# Interface edits in a minibinder designed against PhnB

The target was the PhnB protein from Polyangia.

Target sequence: MRFMMMMMSTEPSESDLPPDPKLGAAIGKFTVEMMKAGVVLMTGGLGPSSMATRIHLEGGVTSAVDGPFPESKELASGFAIIQVKSKEEALEYGRRFMAVHKEALGPSYQGVLEIRPLVGPEDLHR

Starting minibinder sequence: FRGLSEAEYIQEEAEATKEILEKDSGEPVSDADFEIIERVLRRIISGGEPYEPADIYLSILEELAR

The two are predicted to dock like this:
């Protein structure tokens, strides 16, 4: 089963800054361990919404809108595509990922990790 | 990350990486290995492109394995 894991951001201007050094190292280690376990199909950081462009299609016409998008609460700051045996395994990796944030940044840290199933040619075979 | 120069950020991430490696191995990170960690971090962070923690950590492990 494949899942998209997305770390959500609500402060695009601060996403131009490098992460806390303790978080950066800890996330790097955790992600590499997932890769060695064969769980990660793809992972990456996303640039801030100030670097983003949206292509709108309205009335048969395309238009480009450059960021930042400060009103958007569903901006992703990073992602991973994972392959696991069950949804429960995906949630366990998600809990461990967020525990890394708590350990590195402290118990007052607040964040949202979204985990959604992928739907593609491999996931449509029944 | 606010209030840190690039050099200070690299140093602090290198120290955090050293602590992680020492906890995992149970052995101290040598001064020579610490210089490798710093060099990898500087190369990637000073490169001017977006980077991700996993690429940095993998690069460090690969250089240390040489």
């Amino acid at each position: 089963m494949r899942f998209m894991m997305m770390m959500m951001s609500t402060e695009p201007s601060e996403s131009d800054l490098p992460p806390d050094p303790k978080l950066g190292a800890a996330i790097g280690k955790f992600t590499v361990e997932m890769m060695k376990a064969g769980v990660v199909l793809m992972t990456g950081g996303l640039g801030p919404s100030s670097m983003a462009t949206r292509i709108h299609l309205e009335g048969g016409v395309t238009s480009a809108v450059d960021g930042p998008f400060p009103e958007s609460k569903e901006l992703a700051s990073g992602f991973a595509i994972i392959q696991v045996k069950s949804k429960e395994e995906a949630l366990e990796y998600g809990r461990r990922f967020m525990a890394v944030h708590k350990e590195a940044l402290g118990p007052s840290y607040q964040g949202v990790l979204e985990i959604r199933p992928l739907v593609g040619p491999e996931d449509l075979h029944r | 990350f606010r209030g840190l120069s690039e050099a200070e950020y690299i140093q602090e991430e290198a120290e955090a990486t050293k602590e992680i490696l020492e906890k995992d191995s149970g052995e101290p990170v040598s001064d020579a290995d610490f210089e490798i960690i710093e060099r990898v971090l500087r190369r990637i962070i000073s490169g001017g492109e977006p980077y991700e923690p996993a690429d940095i950590y993998l690069s460090i492990l690969e250089e240390l394995a040489r």

Binding was never measured; all structures and effects described here were computed predictions.

## 1. Glu12→Gln/Ala16→Lys

The Glu12→Gln/Ala16→Lys mutant ranked far worse than its parent, the starting design, which was kept. In the parent's first helix, Glu12 rested against target Pro21 and Ala16 against target Lys22. The mutant could not be placed reliably on the target. A long, positive side chain beside target Lys22 may have been unfavorable, but the two edits were not separated.

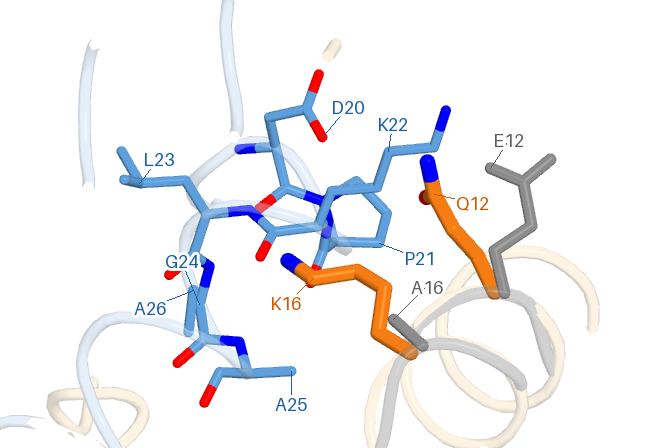
Glu12→Gln/Ala16→Lys overlaid on the parent's pose near target Pro21 and Lys22, with old side chains in gray, new ones in orange and target residues in blue. In every panel, a dashed line is a polar contact in that particular model; the description keeps to bonds found in a majority of the models.

## 2. Ala16→His/Leu61→Asp

Ala16→His/Leu61→Asp underperformed in silico and was dropped. Ala16 had lain against target Lys22, whereas Leu61 only grazed target Lys36, and the mutant's binding mode was uncertain. Histidine may have been too bulky for the alanine's place, or aspartate, a poor helix former, may have unsettled the end of the binder.

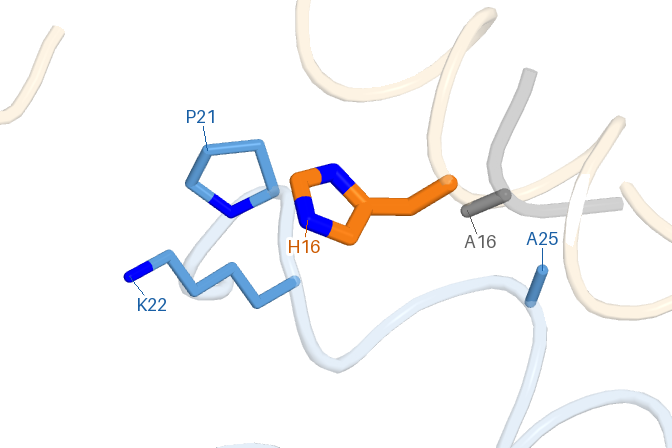
Ala16→His beside target Pro21, Lys22 and Ala25.

## 3. Ala54→Met

Predicted binding was weaker with Ala54→Met, so the parent was retained. From the binder's third helix, Ala54 touched target Thr31 and Met35. Methionine kept these partners and also reached target Val32 and Thr43. The contacts did not explain the decline, and a broader nonpolar footprint was not in itself an advantage.

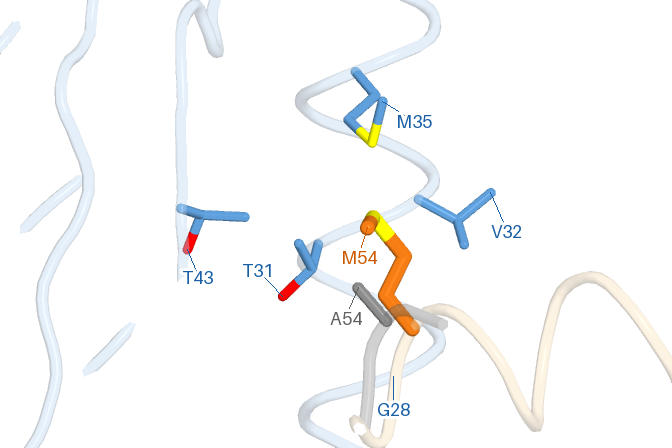
Ala54→Met among target Thr31, Val32, Met35 and Thr43.

## 4. Glu52→Arg/Pro53→Asn

The Glu52→Arg/Pro53→Asn mutant was inferior by the score and was set aside. In the loop before the third helix, Arg52 preserved the glutamate's contact with target Gly44 and added a hydrogen bond to the backbone of target Thr43. Asn53 touched target Ile27, as proline had, and also target Gly24. The charge reversal, or the loss of a rigid proline at the start of the helix, may have outweighed these additions.

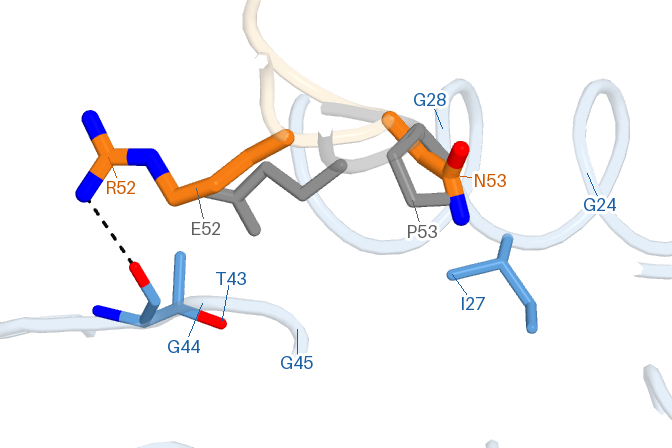
Glu52→Arg/Pro53→Asn with target Gly24, Ile27, Thr43 and Gly44.

## 5. Tyr57→Leu/Leu61→Met

Tyr57→Leu/Leu61→Met underperformed the parent by a wide margin in silico and was discarded. Tyr57, in the third helix, had covered target Gly28, Lys29 and Val32, and the mutant had no well-defined docking position. A glycine leaves a flat patch on a helix that suits an aromatic ring. Because Leu61 was marginal to the interface, losing the ring was the likelier cause, though this was not isolated.

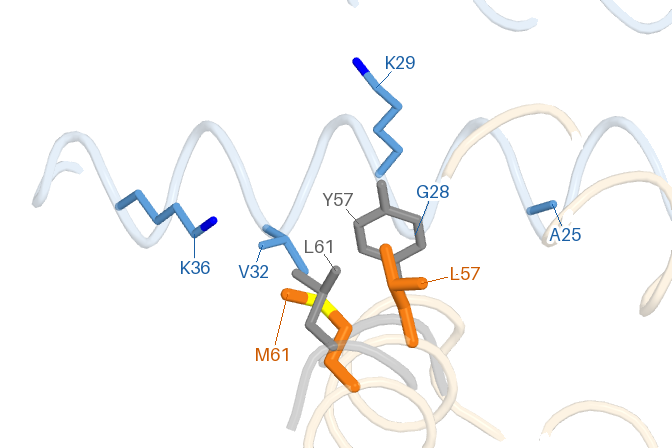
Tyr57→Leu/Leu61→Met facing target Gly28, Lys29, Val32 and Lys36.

## 6. Asp24→Gln

With Asp24→Gln alone, predicted binding was much weaker, and the parent stood. Asp24, in the binder's first helix, had formed a salt bridge with target Lys29 while lying near the like-charged target Glu33. Neutral glutamine could neither form that bridge nor suffer that repulsion, and no dependable complex was predicted. The attraction to the lysine apparently mattered more than the nearby acid.

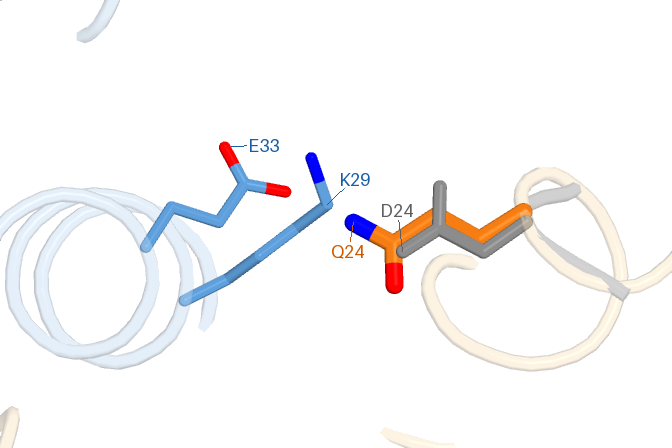
Asp24→Gln overlaid on the parent's pose, with target Lys29 and Glu33.

## 7. Tyr9→Glu/Ala54→Leu

The Tyr9→Glu/Ala54→Leu mutant ranked far below the parent and was not kept. Tyr9, in the first helix, had nestled against target Pro18, Pro19 and Pro21 and hydrogen-bonded to the Pro19 backbone; Ala54 had met target Thr31 and Met35. The mutant's placement was unreliable. Aromatic rings stack well on prolines and glutamate is a poor substitute, although Leu54 may have shared the blame.

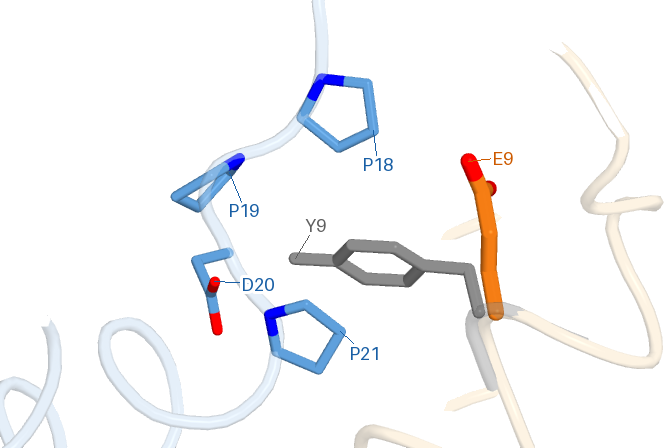
Tyr9→Glu overlaid on the parent's pose, along target Pro18, Pro19, Asp20 and Pro21.

## 8. Arg2→Val/Leu61→Trp

Arg2→Val/Leu61→Trp proved markedly inferior by the score, leaving the parent in place. Arg2, in the N-terminal loop, had no consistent partner on the target, and Leu61 only brushed target Lys36. The mutant nevertheless lacked a credible bound arrangement, which such peripheral contacts did not explain.

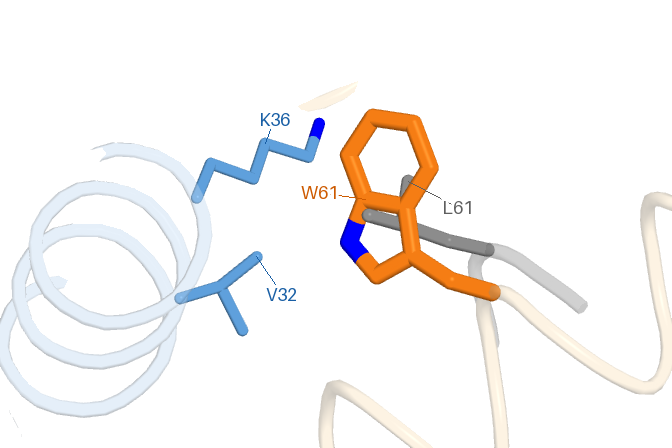
Leu61→Trp near target Val32 and Lys36.

## 9. Gly3→Arg/Glu12→Arg

The Gly3→Arg/Glu12→Arg mutant outperformed the parent in silico and replaced it. Like the glycine before it, Arg3 in the N-terminal loop made no persistent target contact. Arg12 lay against target Pro21, as glutamate had, and binder Tyr9 gained a contact with target Asp20. Added positive charge may have suited this Asp20-containing loop, but neither arginine formed a salt bridge with the target, and neither could be credited alone.

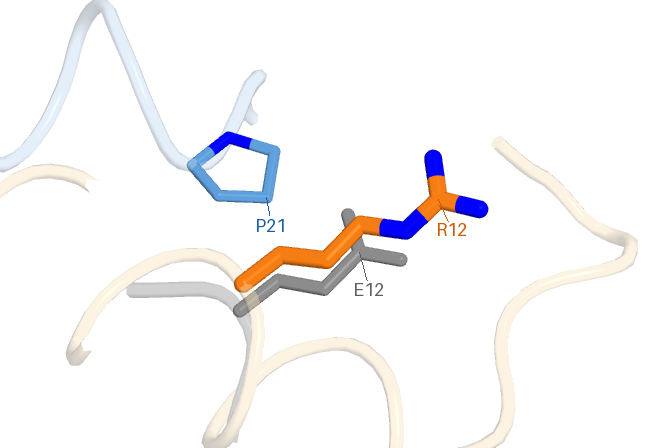
Glu12→Arg next to target Pro21.

## 10. Leu58→Ile

Leu58→Ile ranked worse than the new parent and was not carried forward. Both leucine and isoleucine touched target Val32 from the third helix, so the contacts offered no explanation. Isoleucine branches closer to the backbone and may have been less comfortable in the helix.

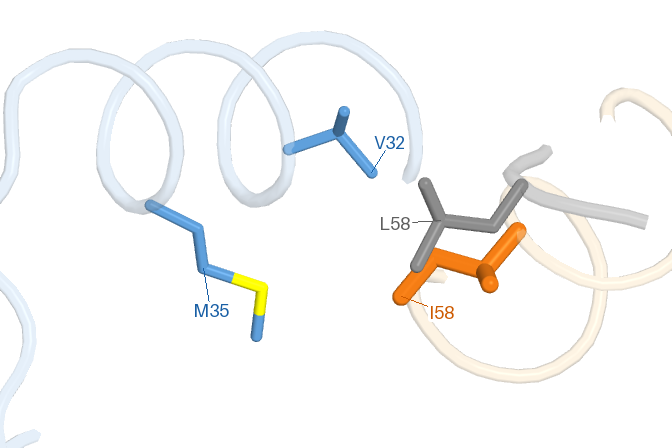
Leu58→Ile beside target Val32 and Met35.

## 11. Pro53→Trp

Predicted binding was far weaker for Pro53→Trp, and the edit was rejected. Pro53 had sat against target Ile27 at the start of the third helix, whereas the tryptophan mutant could not be docked with any certainty. Together with the earlier Asn53 mutant, this suggested that a compact, rigid, nonpolar residue suited the site.

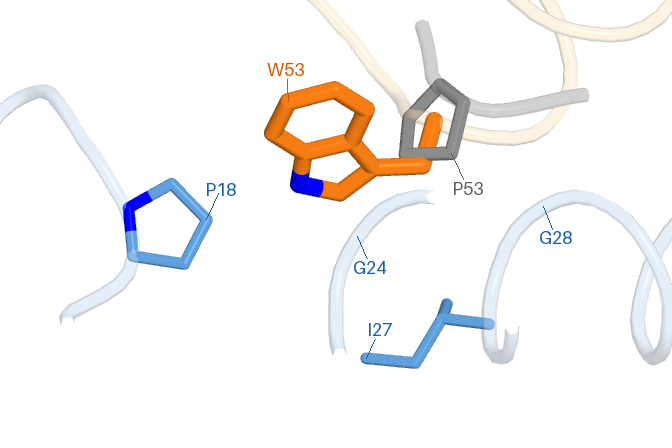
Pro53→Trp with target Pro18, Gly24, Ile27 and Gly28.

## 12. Ala54→His/Leu58→Ala

Ala54→His/Leu58→Ala was superior by the score and became the parent. His54 kept the alanine's contacts with target Thr31 and Met35, while Ala58 only skimmed target Val32, which leucine had pressed against. The positions lay one helical turn apart, so shrinking one may have made room for enlarging the other; Met54 and Leu54 had both been tried with Leu58 present. The contribution of each edit remained unresolved.

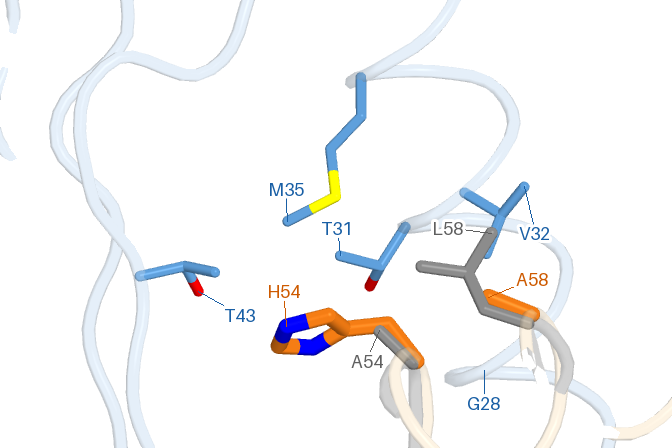
Ala54→His/Leu58→Ala opposite target Thr31, Val32 and Met35.

## 13. Tyr9→Arg/Asp24→Ala

The Tyr9→Arg/Asp24→Ala mutant greatly underperformed in silico, and the parent was unchanged. The edits removed both the ring that lay on target Pro18, Pro19 and Pro21 and the acid that paired with target Lys29. No trustworthy complex emerged. Since replacing Asp24 alone had already been very costly, this mutant said little about Tyr9 itself.

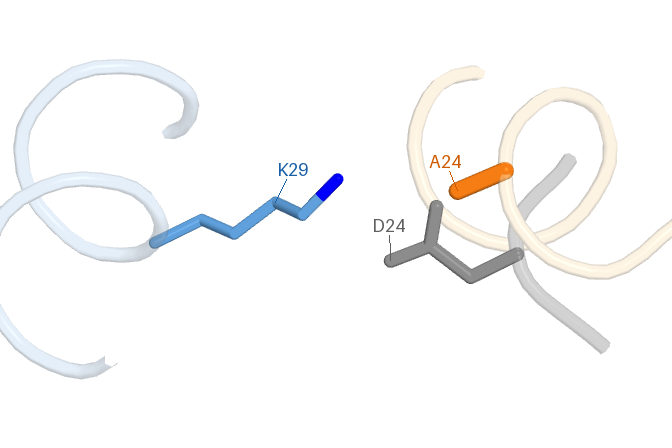
Asp24→Ala overlaid on the parent's pose, with target Lys29.

## 14. Glu13→Tyr

Glu13→Tyr ranked far better than the parent and was carried forward. Glu13, in the first helix, had touched only target Pro21. Tyrosine kept that contact, extended over target Gly24 and Ala25, and hydrogen-bonded to the Gly24 backbone. Binder Pro53 also came into contact with target Gly24. These small target residues presumably left a shallow surface that the ring could cover, with backbone exposed for a polar partner.

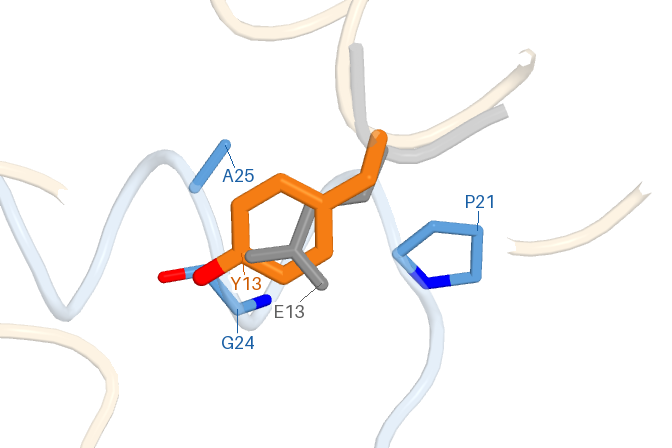
Glu13→Tyr against target Pro21, Gly24 and Ala25.

## 15. Arg3→Ala/Tyr57→Gly

For Arg3→Ala/Tyr57→Gly, predicted binding was substantially weaker, so the Tyr13 parent was kept. In that parent Arg3 reached target Leu17, a contact that alanine lost. Gly57 retained only a faint touch on target Val32 and left target Gly28 and Lys29 without the tyrosine's cover. As with Leu57, losing the ring was a plausible cause, and glycine may also have loosened the helix, but a role for Ala3 was not excluded.

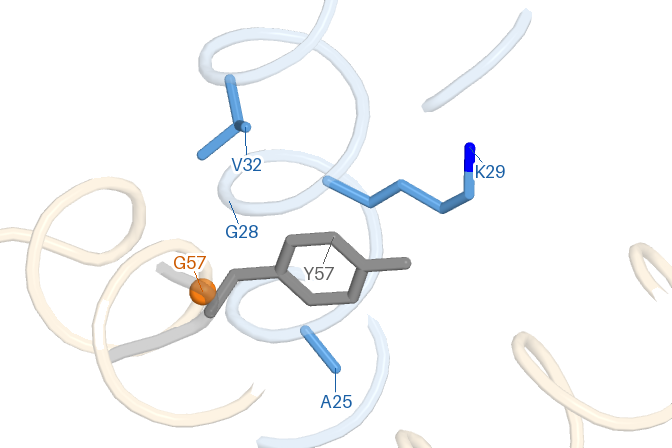
Tyr57→Gly facing target Gly28, Lys29 and Val32.

## 16. Lys23→Ile/Glu52→Asn

The Lys23→Ile/Glu52→Asn mutant was far inferior by the score and was abandoned. Isoleucine removed the salt bridge between Lys23, in the binder's first helix, and target Glu103. Glu52 had touched target Gly44 and hydrogen-bonded to the Gly45 backbone; Asn52 bonded instead to target Thr43, including its backbone.

Binder Pro53 traded target Gly24 and Ile27 for Gly45, and binder His54 traded target Met35 for Thr43. The start of the third helix thus appeared to slide from the target's helix toward its strand. Either this shift or the lost salt bridge could have caused the decline.

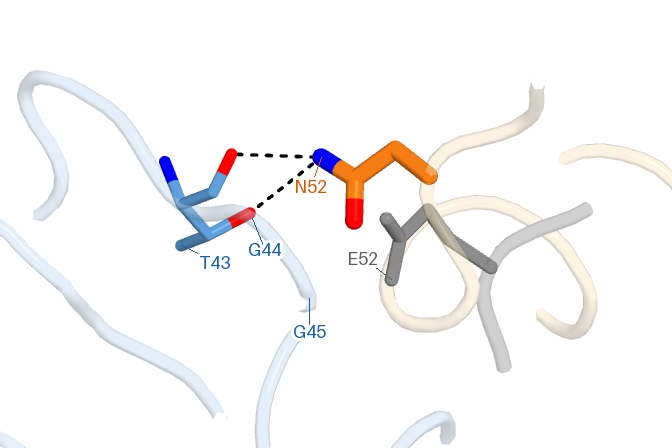
Glu52→Asn along target Thr43, Gly44 and Gly45.

## 17. Arg12→Pro/Glu52→Lys

Arg12→Pro/Glu52→Lys ranked much worse and did not displace the parent. Arg12 had rested on target Pro21 and Glu52 on the target strand at Gly44 and Gly45, but the mutant's position was indeterminate. Proline probably disrupted the first helix, and lysine could not accept a backbone hydrogen bond as glutamate could. Either edit may have sufficed.

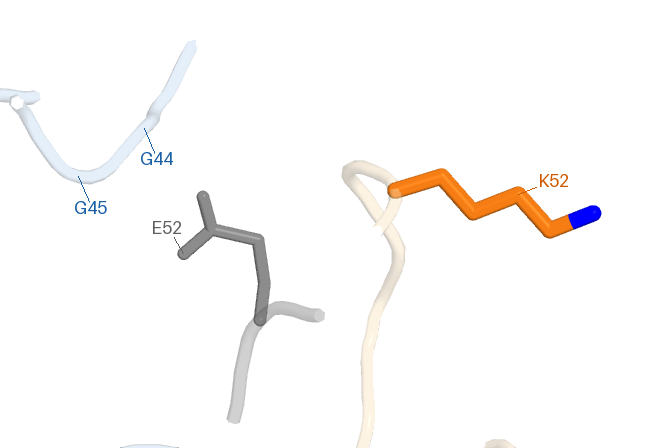
Glu52→Lys overlaid on the parent's pose, with target Gly44 and Gly45.

## 18. Tyr13→Ile/Asp24→Tyr

The Tyr13→Ile/Asp24→Tyr mutant severely underperformed in silico and was discarded. Isoleucine lacked the ring and hydroxyl of Tyr13, which had engaged target Pro21, Gly24 and Ala25, and Tyr24 lacked the charge to pair with target Lys29. No convincing binding mode was found, consistent with the single edits that had shown each position to matter.

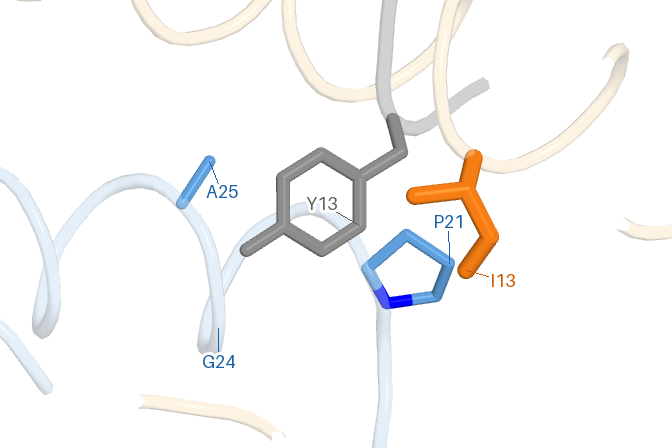
Tyr13→Ile near target Pro21, Gly24 and Ala25.

## Final design and what the predictions favored

The best design was mutant 14, which carried Gly3→Arg/Glu12→Arg/Glu13→Tyr/Ala54→His/Leu58→Ala. It ranked far better than the starting design, and its interface was predicted with confidence.

Final sequence: FRRLSEAEYIQRYAEATKEILEKDSGEPVSDADFEIIERVLRRIISGGEPYEPHDIYASILEELAR

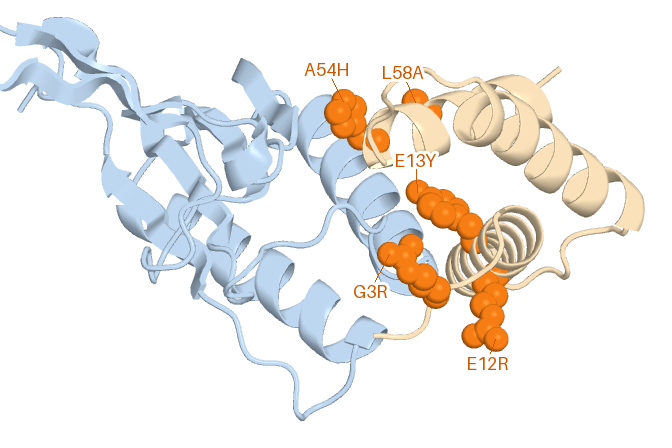
The final complex, with the target in pale blue, the binder in pale orange and side chains differing from the start as orange spheres.

The predictions favored aromatic rings over the target's prolines and glycines: binder Tyr9 on the Pro18–Pro21 loop, Tyr13 on Pro21, Gly24 and Ala25, and Tyr57 on Gly28, Lys29 and Val32. Of these, only Tyr13 was tested in isolation. Single edits also supported an acid at binder position 24, paired with target Lys29, and a compact proline at 53, against target Ile27.

Evidence from paired edits, which was less direct, favored keeping binder Ala16 small beside target Lys22, Lys23 positive opposite target Glu103, and Glu52 acidic at the target's Gly44–Gly45 backbone. Arg3 with Arg12, and His54 with Ala58, were favored as pairs. Binder Ile20 contacted target Ala25, Ala26 and Lys29 but was never varied.

The predictions argued against removing the tyrosines or the Asp24 charge, putting tryptophan at binder position 53 or isoleucine at 58, and, less certainly, placing proline within the first helix. They also gave no reward for extra contacts as such, since Met54 touched more of the target yet ranked worse.